Fitting a nanobody to an archaeal SCP2 domain

How does a binder grip a surface where greasy leucines and a tryptophan lie beside lysines and exposed backbone? It must cover the nonpolar parts without stranding polar groups. That is the problem posed by this SCP2 domain-containing protein from Candidatus Bathyarchaeota. Every structure here is modelled, and every effect on binding comes from calculation rather than experiment.

Target: MAFQERFESGVARFNKKVRESREILEVLEEYDGRSITLKVTDDTVYVFKIGREGLSLEVSPANPLEDMYLETSSQVLRRMLDEKKLNPTDLLLGKIKWRNISLKEVSIVKRLLEA

Starting nanobody: QVQLVESGGGLVQAGGSLRLSCAASGYTDSIFVQGWYRQAPGKERELVAGITWFSGPAYYADSVKGRFTISRDNAKNTVYLQMNSLKPEDTAVYYCAARLFEDGSLIYWGQGTQVTVSS

Structure prediction before any mutation:
Amino acid sequence: MAFQERFESGVARFNKKVRESREILEVLEEYDGRSITLKVTDDTVYVFKIGREGLSLEVSPANPLEDMYLETSSQVLRRMLDEKKLNPTDLLLGKIKWRNISLKEVSIVKRLLEA
Amino acid sequence: QVQLVESGGGLVQAGGSLRLSCAASGYTDSIFVQGWYRQAPGKERELVAGITWFSGPAYYADSVKGRFTISRDNAKNTVYLQMNSLKPEDTAVYYCAARLFEDGSLIYWGQGTQVTVSS
Repeated sequence: MAFQERFESGVARFNKKVRESREILEVLEEYDGRSITLKVTDDTVYVFKIGREGLSLEVSPANPLEDMYLETSSQVLRRMLDEKKLNPTDLLLGKIKWRNISLKEVSIVKRLLEA
Repeated sequence: QVQLVESGGGLVQAGGSLRLSCAASGYTDSIFVQGWYRQAPGKERELVAGITWFSGPAYYADSVKGRFTISRDNAKNTVYLQMNSLKPEDTAVYYCAARLFEDGSLIYWGQGTQVTVSS
């Protein structure tokens, strides 16, 4: 299954929930203009841009922005999405690399991946 | 910066128990994941157990499952490794490690504590 289609569906579901939740809208206002870059080392780069009304996805951008950042292989990403959890092994052994991500942001990423 | 200090190592007879502690200091609010590694003489360092800051299942190497338990006391910024039913092959220097939220490319190591299990 291509990650692009899975991510597009997740973004669409998340954006529908945004219209139904003031709490989510307030989080998006806080993060307006931020981005999450997911580099899949054996596939491509996915950039999730955060705006006041939801997320937008950019696939394979020519010059991805460096803000919140995740990097992993497609094998690890697929396992993480299918199992809907972060494995301490992947984190400790460096199979997932990250920069500039807080607990709050992990929760946002987790919601998107589960959709 | 984060500093990690192990304690609780020592000499123990086979079948015995030890509890290792890893006290963290400095910018501890940034710790995302912690683990215990070990390195026996002539072997590569290996991950033994791991735990994230949030609730979730701990990881254990197959060689220690059912005998070792990793836990965390957030109030004390301390991670523990309870080691039961110890075997001579558990003899190693045990290292605590952590990775932080801000930059997961870096790993922070303690200086290690020796565990020696005699037959």

Numbering runs sequentially along each chain, without an antibody scheme, and residues are the nanobody's unless marked as the target's. Each step is compared with the baseline, the best design so far.

1. What do F32Y and T52Y do? F32 in CDR1 rests against target L86, L91, W98 and V106, and T52 in CDR2 against target P88. The pair is predicted to destabilize the complex greatly, leaving no reliable pose. A buried hydroxyl at 32 or crowding at 52 could be responsible.

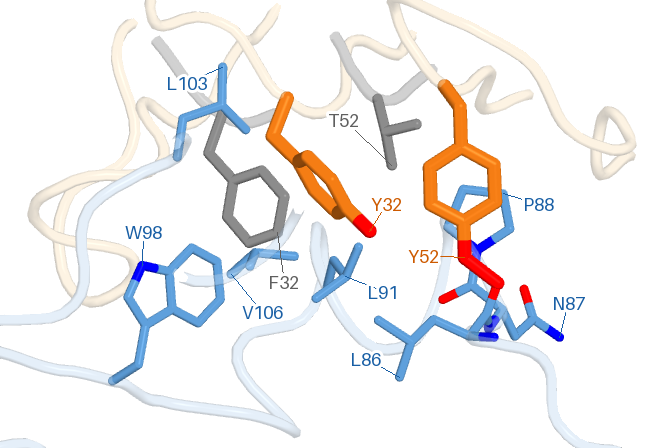
T52Y and F32Y near target P88, L91 and W98, with old side chains gray, new ones orange and target residues blue. Here and below, any dashes link polar atoms that lie close in one sampled model; the text goes by what most predictions agree on, which may be fewer bonds.

2. How do T52L, A58T and F101I fare? T52 meets target P88, A58 has no steady partner, and F101 in CDR3 covers target I101, S102, L103 and V106 while hydrogen-bonding through its backbone to target W98. Predicted binding is about unchanged, so the baseline stays. L52 shifts to target L86 and L91, T58 grazes target P88, and I101 gives up target V106. Gains and losses may cancel.

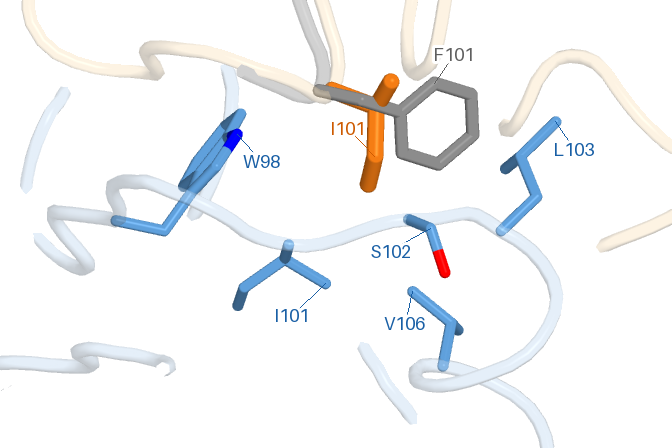
F101I beside target W98, L103 and V106.

3. What follows from V33I and F54Y? V33 nestles among target P88, L91 and L92, and F54 touches target L86. This variant is expected to be a much weaker binder. Its placement is uncertain, so it is only a guess that position 33 lacks room for another carbon.

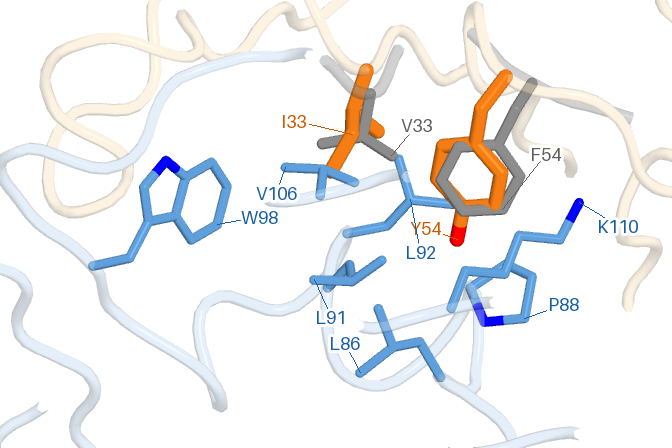
V33I and F54Y with target L86, P88, L91 and L92.

4. What about G35F, R99F and I107M? G35 and I107 only brush target L92, whereas R99 hydrogen-bonds to the backbone of target L91 and L92 and lies against target L92 and W98. The trio is predicted to bind far worse, with no dependable arrangement. Phenylalanine cannot replace arginine's hydrogen bonds, and a ring at 35 may not fit.

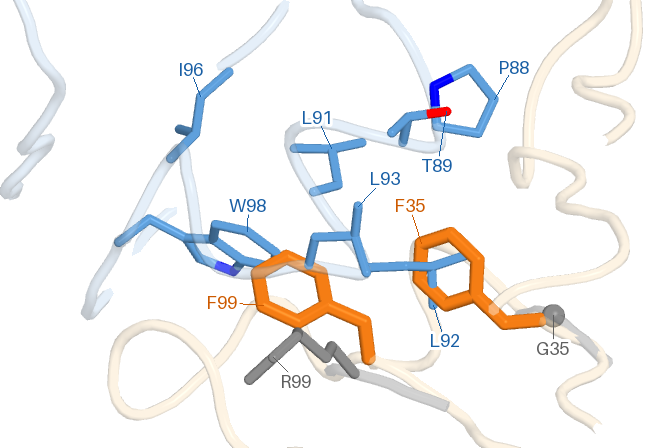
R99F and G35F, overlaid on the baseline pose, near target L91, L92 and W98.

5. How does the interface take Q34L and T52N? Q34 skims target L92, and T52 leans on target P88. The result is predicted to bind worse. L34 stays marginal, N52 finds no lasting contact, and neighbouring W53 loses target L103. A polar amide probably suits this nonpolar spot poorly.

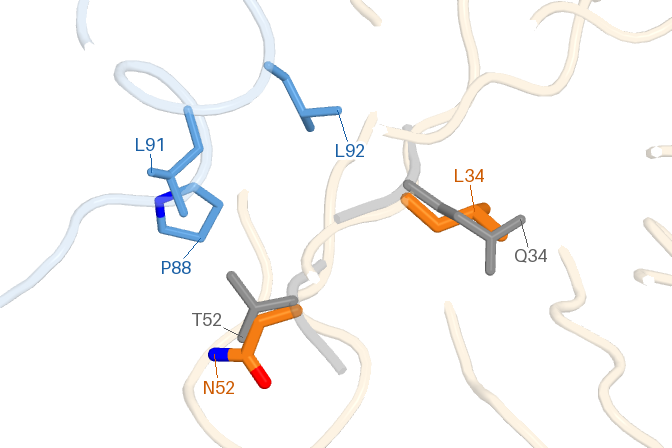
T52N and Q34L beside target P88, L91 and L92.

6. What comes of G35V, E102D and G104M? G35 hardly reaches target L92, while E102 and G104 pair backbone to backbone with target N100 and W98, respectively. Together they are predicted to destabilize the complex severely. Both pairings survive, V35 meets target L92, and M104 meets target K97 and W98. However, V33 loses target P88 and L91, and framework Y37 loses its hydrogen bond to the backbone of target L92. The added bulk may displace the central contacts.

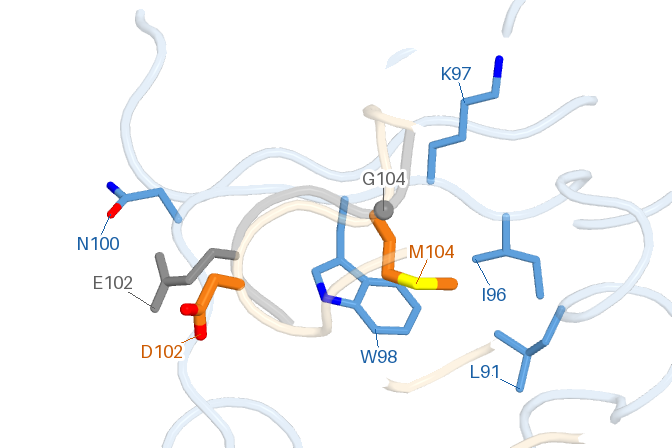
E102D and G104M near target K97, W98 and N100.

7. Where do R99S and F101N lead? R99 bonds to the backbone of target L91 and L92, and F101 covers the patch around target L103. A far weaker binder is expected, and the model settles on no clear pose. Serine is probably too short for those bonds, and asparagine too polar for that patch.

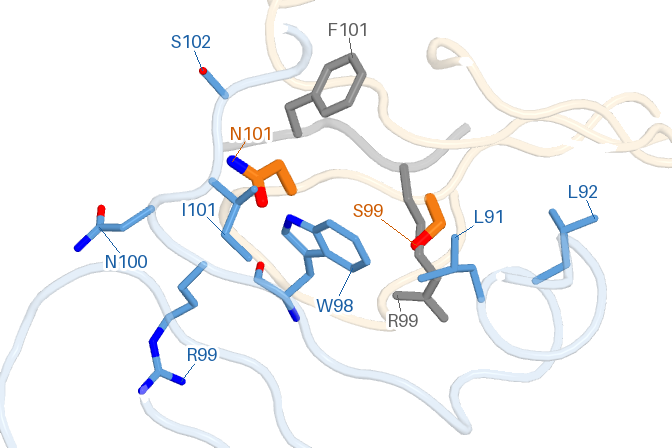
F101N and R99S with target L91, L92, W98 and I101.

8. What happens with F101I, G104S and I107L? F101 spans target I101, S102, L103 and V106, G104 pairs with target W98, and I107 grazes target L92. The combination is predicted to bind better and becomes the baseline. S104 lies against target K97 and W98 and bonds to the latter's backbone, I101 also packs against that tryptophan, and F32 gains target L103. L107 remains peripheral, and the backbone bonds from L100 and E102 disappear. A snugger fit around the tryptophan may explain the gain, though no substitution is isolated.

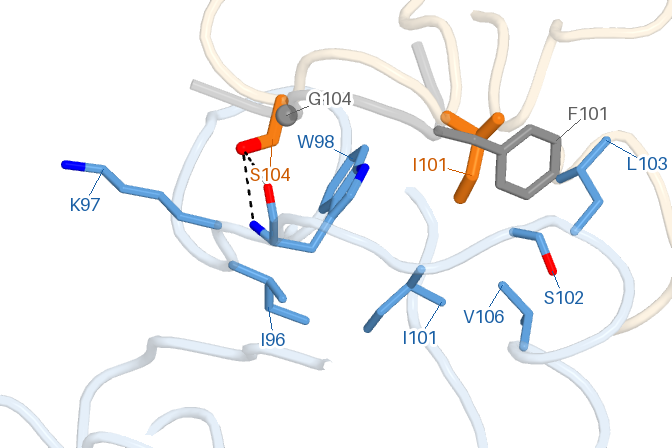
F101I and G104S around target K97, W98 and L103.

9. What is the effect of V33W, F54M and A58K? V33 sits among target P88, L91 and L92, while F54 and A58 have no consistent partners in this baseline. Predicted binding is far worse, without a trustworthy pose. As in step 3, enlarging 33 is a suspect, but again 54 changes too.

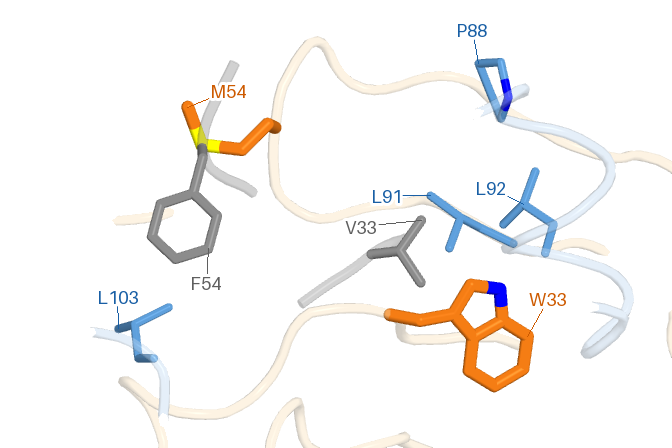
V33W and F54M near target P88, L91, L92 and L103.

10. How do F32L and Q34M perform? F32 now contacts target L91, W98, L103 and V106, and Q34 brushes target L92. They are predicted to stabilize the complex, and both are carried forward. L32 keeps the same partners and M34 stays at the fringe, so the contacts do not explain the gain. Leucine may simply fit the hollow more comfortably.

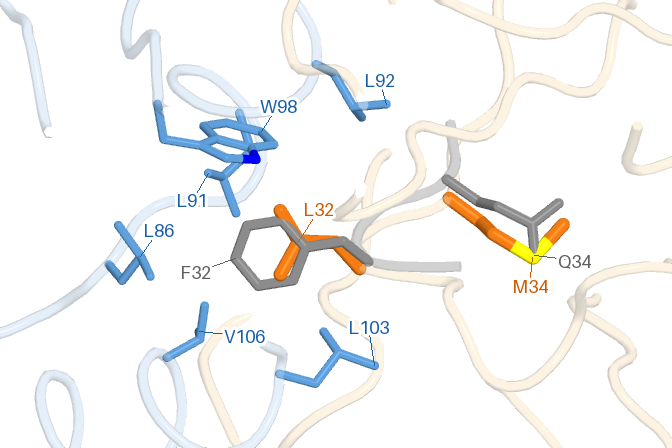
F32L and Q34M with target L91, L92, W98 and V106.

11. What do I101L and S104M bring? I101 touches target W98, I101, S102 and L103, S104 touches target K97 and W98, and both hydrogen-bond to that tryptophan. The variant is expected to be a much weaker binder. Both bonds vanish, as do Y37's bond and framework L47's contact with target L93. With step 6, this suggests that methionine is too large at 104.

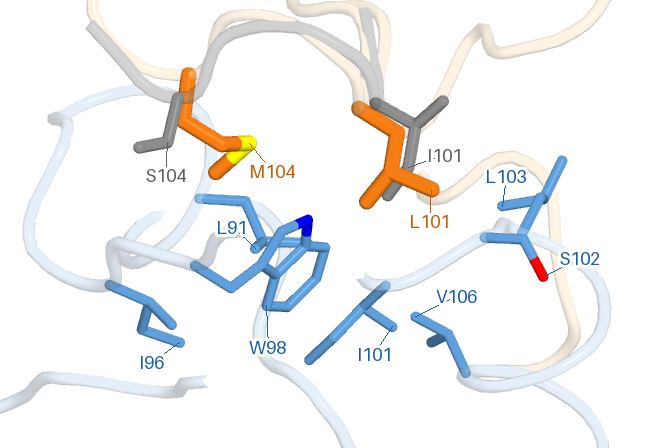
I101L and S104M beside target W98, S102 and L103.

12. What results from T52L and P57D? T52 rests on target P88, and P57 on target K85. The design is predicted to bind better and takes over as the baseline. L52 touches target L86, P88 and K110, while D57 forms a salt bridge with that lysine, which loses its hydrogen bond to S55. F54 gains target S107, and Y59 gains target P88. Wider packing and charge pairing plausibly outweigh D57's closeness to the like-charged target E114. T52L brought no net gain in step 2, so its companions may matter.

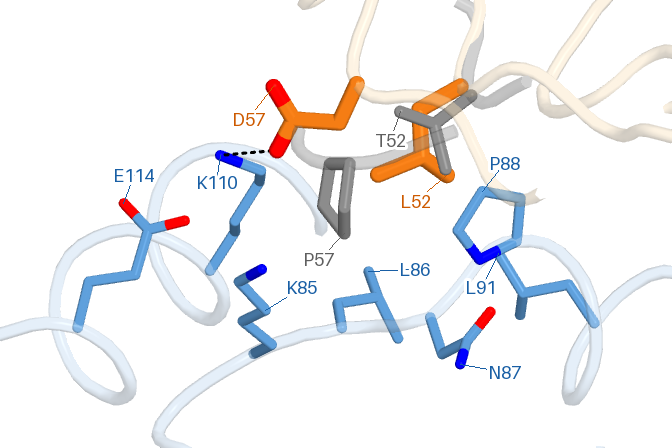
T52L and P57D near target L86, P88, K110 and E114.

13. What about I31Y and G50R? I31 just reaches target L103, and G50 lightly touches target P88 and L92. The pair is predicted to destabilize the complex heavily, and no convincing pose emerges. Arginine at 50 may force bulk and charge into a tight nonpolar space.

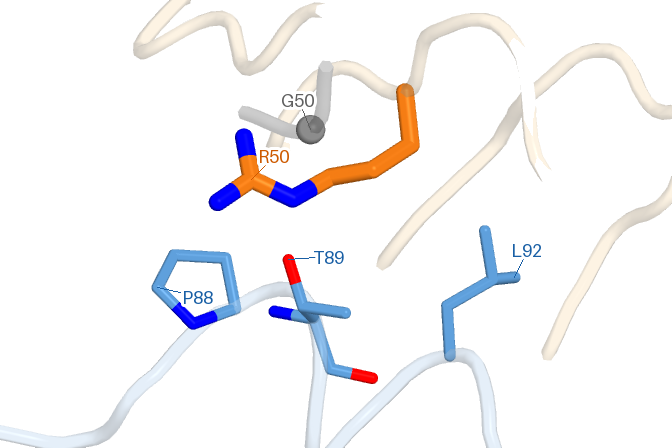
G50R beside target P88, T89 and L92.

14. How do I51F and R99G turn out? I51 grazes target P88, and R99 bonds to the backbone of target L91 and L92. The variant is predicted to bind far worse. F51 remains marginal, and G99 merely brushes target W98. CDR3 gains backbone bonds elsewhere, but I101 loses its bond to target W98, and L32 loses target V106. Removing the arginine anchor is the likeliest cause.

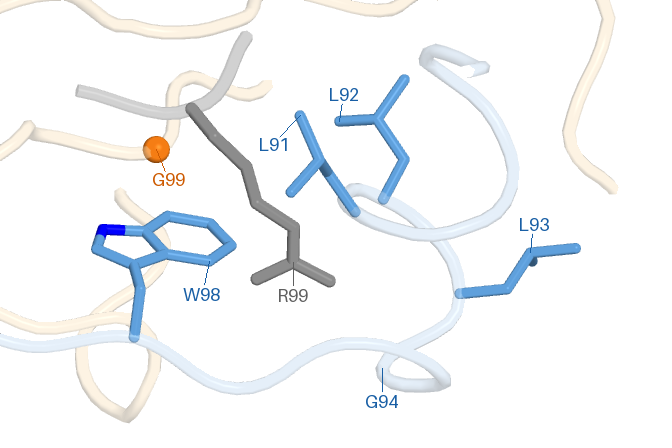
R99G near target L91, L92 and W98.

15. What follows from L32P, G35S and R99L? L32 sits among target L91, W98, L103 and V106, G35 skims target L92, and R99 holds the backbone of target L91 and L92. A much weaker binder is expected, with its position unresolved. Leucine cannot supply arginine's bonds, and proline may distort CDR1.

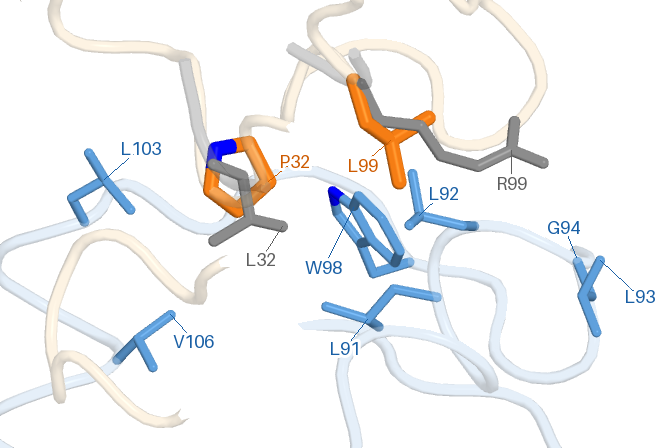
R99L and L32P with target L91, L92, W98 and V106.

16. What do L32D and L100V do? L32 occupies the hollow between target L91, W98, L103 and V106, while L100 scarcely meets target W98. Predicted binding drops sharply. D32 keeps target L91 and hydrogen-bonds to target W98 but leaves the other two, and V100 makes no stable contact. Y37 and R99 both lose their bonds to target L92. Burying a carboxylate among nonpolar groups probably costs more than a hydrogen bond repays.

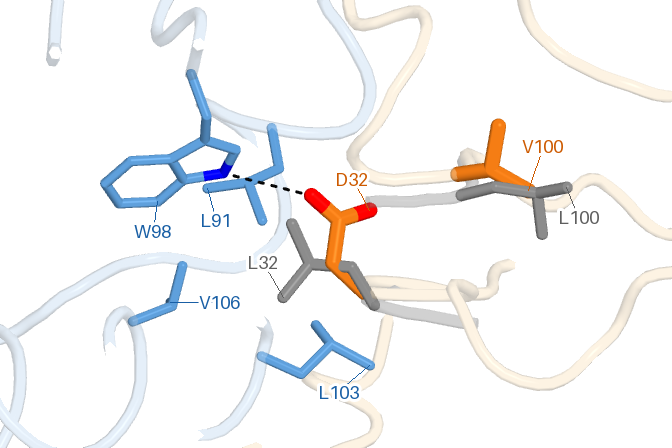
L32D and L100V around target L91, W98, L103 and V106.

17. What comes of L52A and S104T? L52 lies against target L86, P88 and K110, and S104 touches target K97 and W98, bonding to the latter's backbone. The pair is predicted to bind far worse. A52 makes only glancing contacts, T104 keeps only its packing on target W98, and Y37 again loses its bond. Alanine likely leaves a gap, while threonine's methyl may crowd the strand.

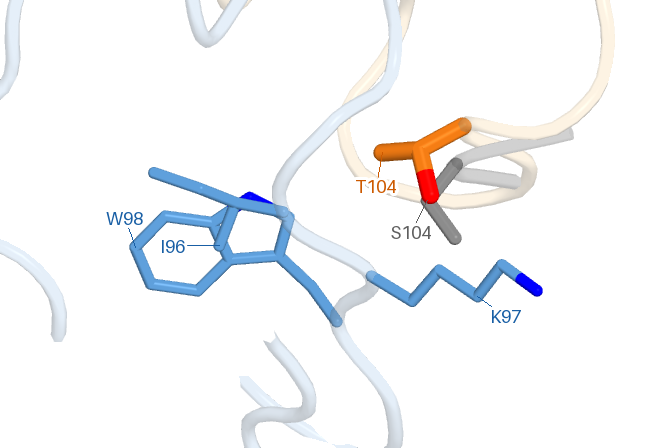
S104T beside target I96, K97 and W98.

The best design overall comes from step 12 and carries F32L, Q34M, T52L, P57D, F101I, G104S and I107L. It is predicted to bind far better than the start, with a confidently modelled interface.

Final nanobody: QVQLVESGGGLVQAGGSLRLSCAASGYTDSILVMGWYRQAPGKERELVAGILWFSGDAYYADSVKGRFTISRDNAKNTVYLQMNSLKPEDTAVYYCAARLIEDSSLLYWGQGTQVTVSS

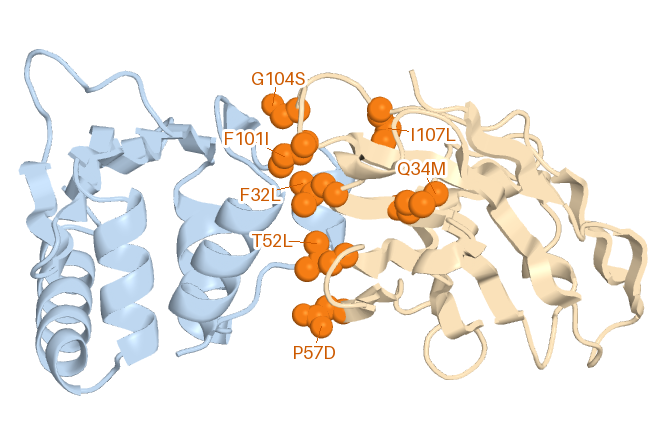
The whole final complex, with the target pale blue, the nanobody pale orange and side chains that differ from the start as orange spheres.

So what does this target want? The predictions favor medium-sized nonpolar side chains on its greasy surface: leucine at 32 and 52, valine at 33 and isoleucine at 101, supported by L47, F54 and Y59. They favor R99 and Y37 as hydrogen-bond donors to the backbone at target L91 and L92, a small serine at 104 beside target W98, and aspartate at 57 facing target K110.

Since substitutions always come in groups, the cautions are inferences. The predictions argue against replacing R99, putting charge at 32, placing a tiny, amide or aromatic side chain at 52, enlarging 33, 35 or 50, and going beyond serine's size at 104. New contacts at the edge seem a poor trade for disturbing the grip around target L92.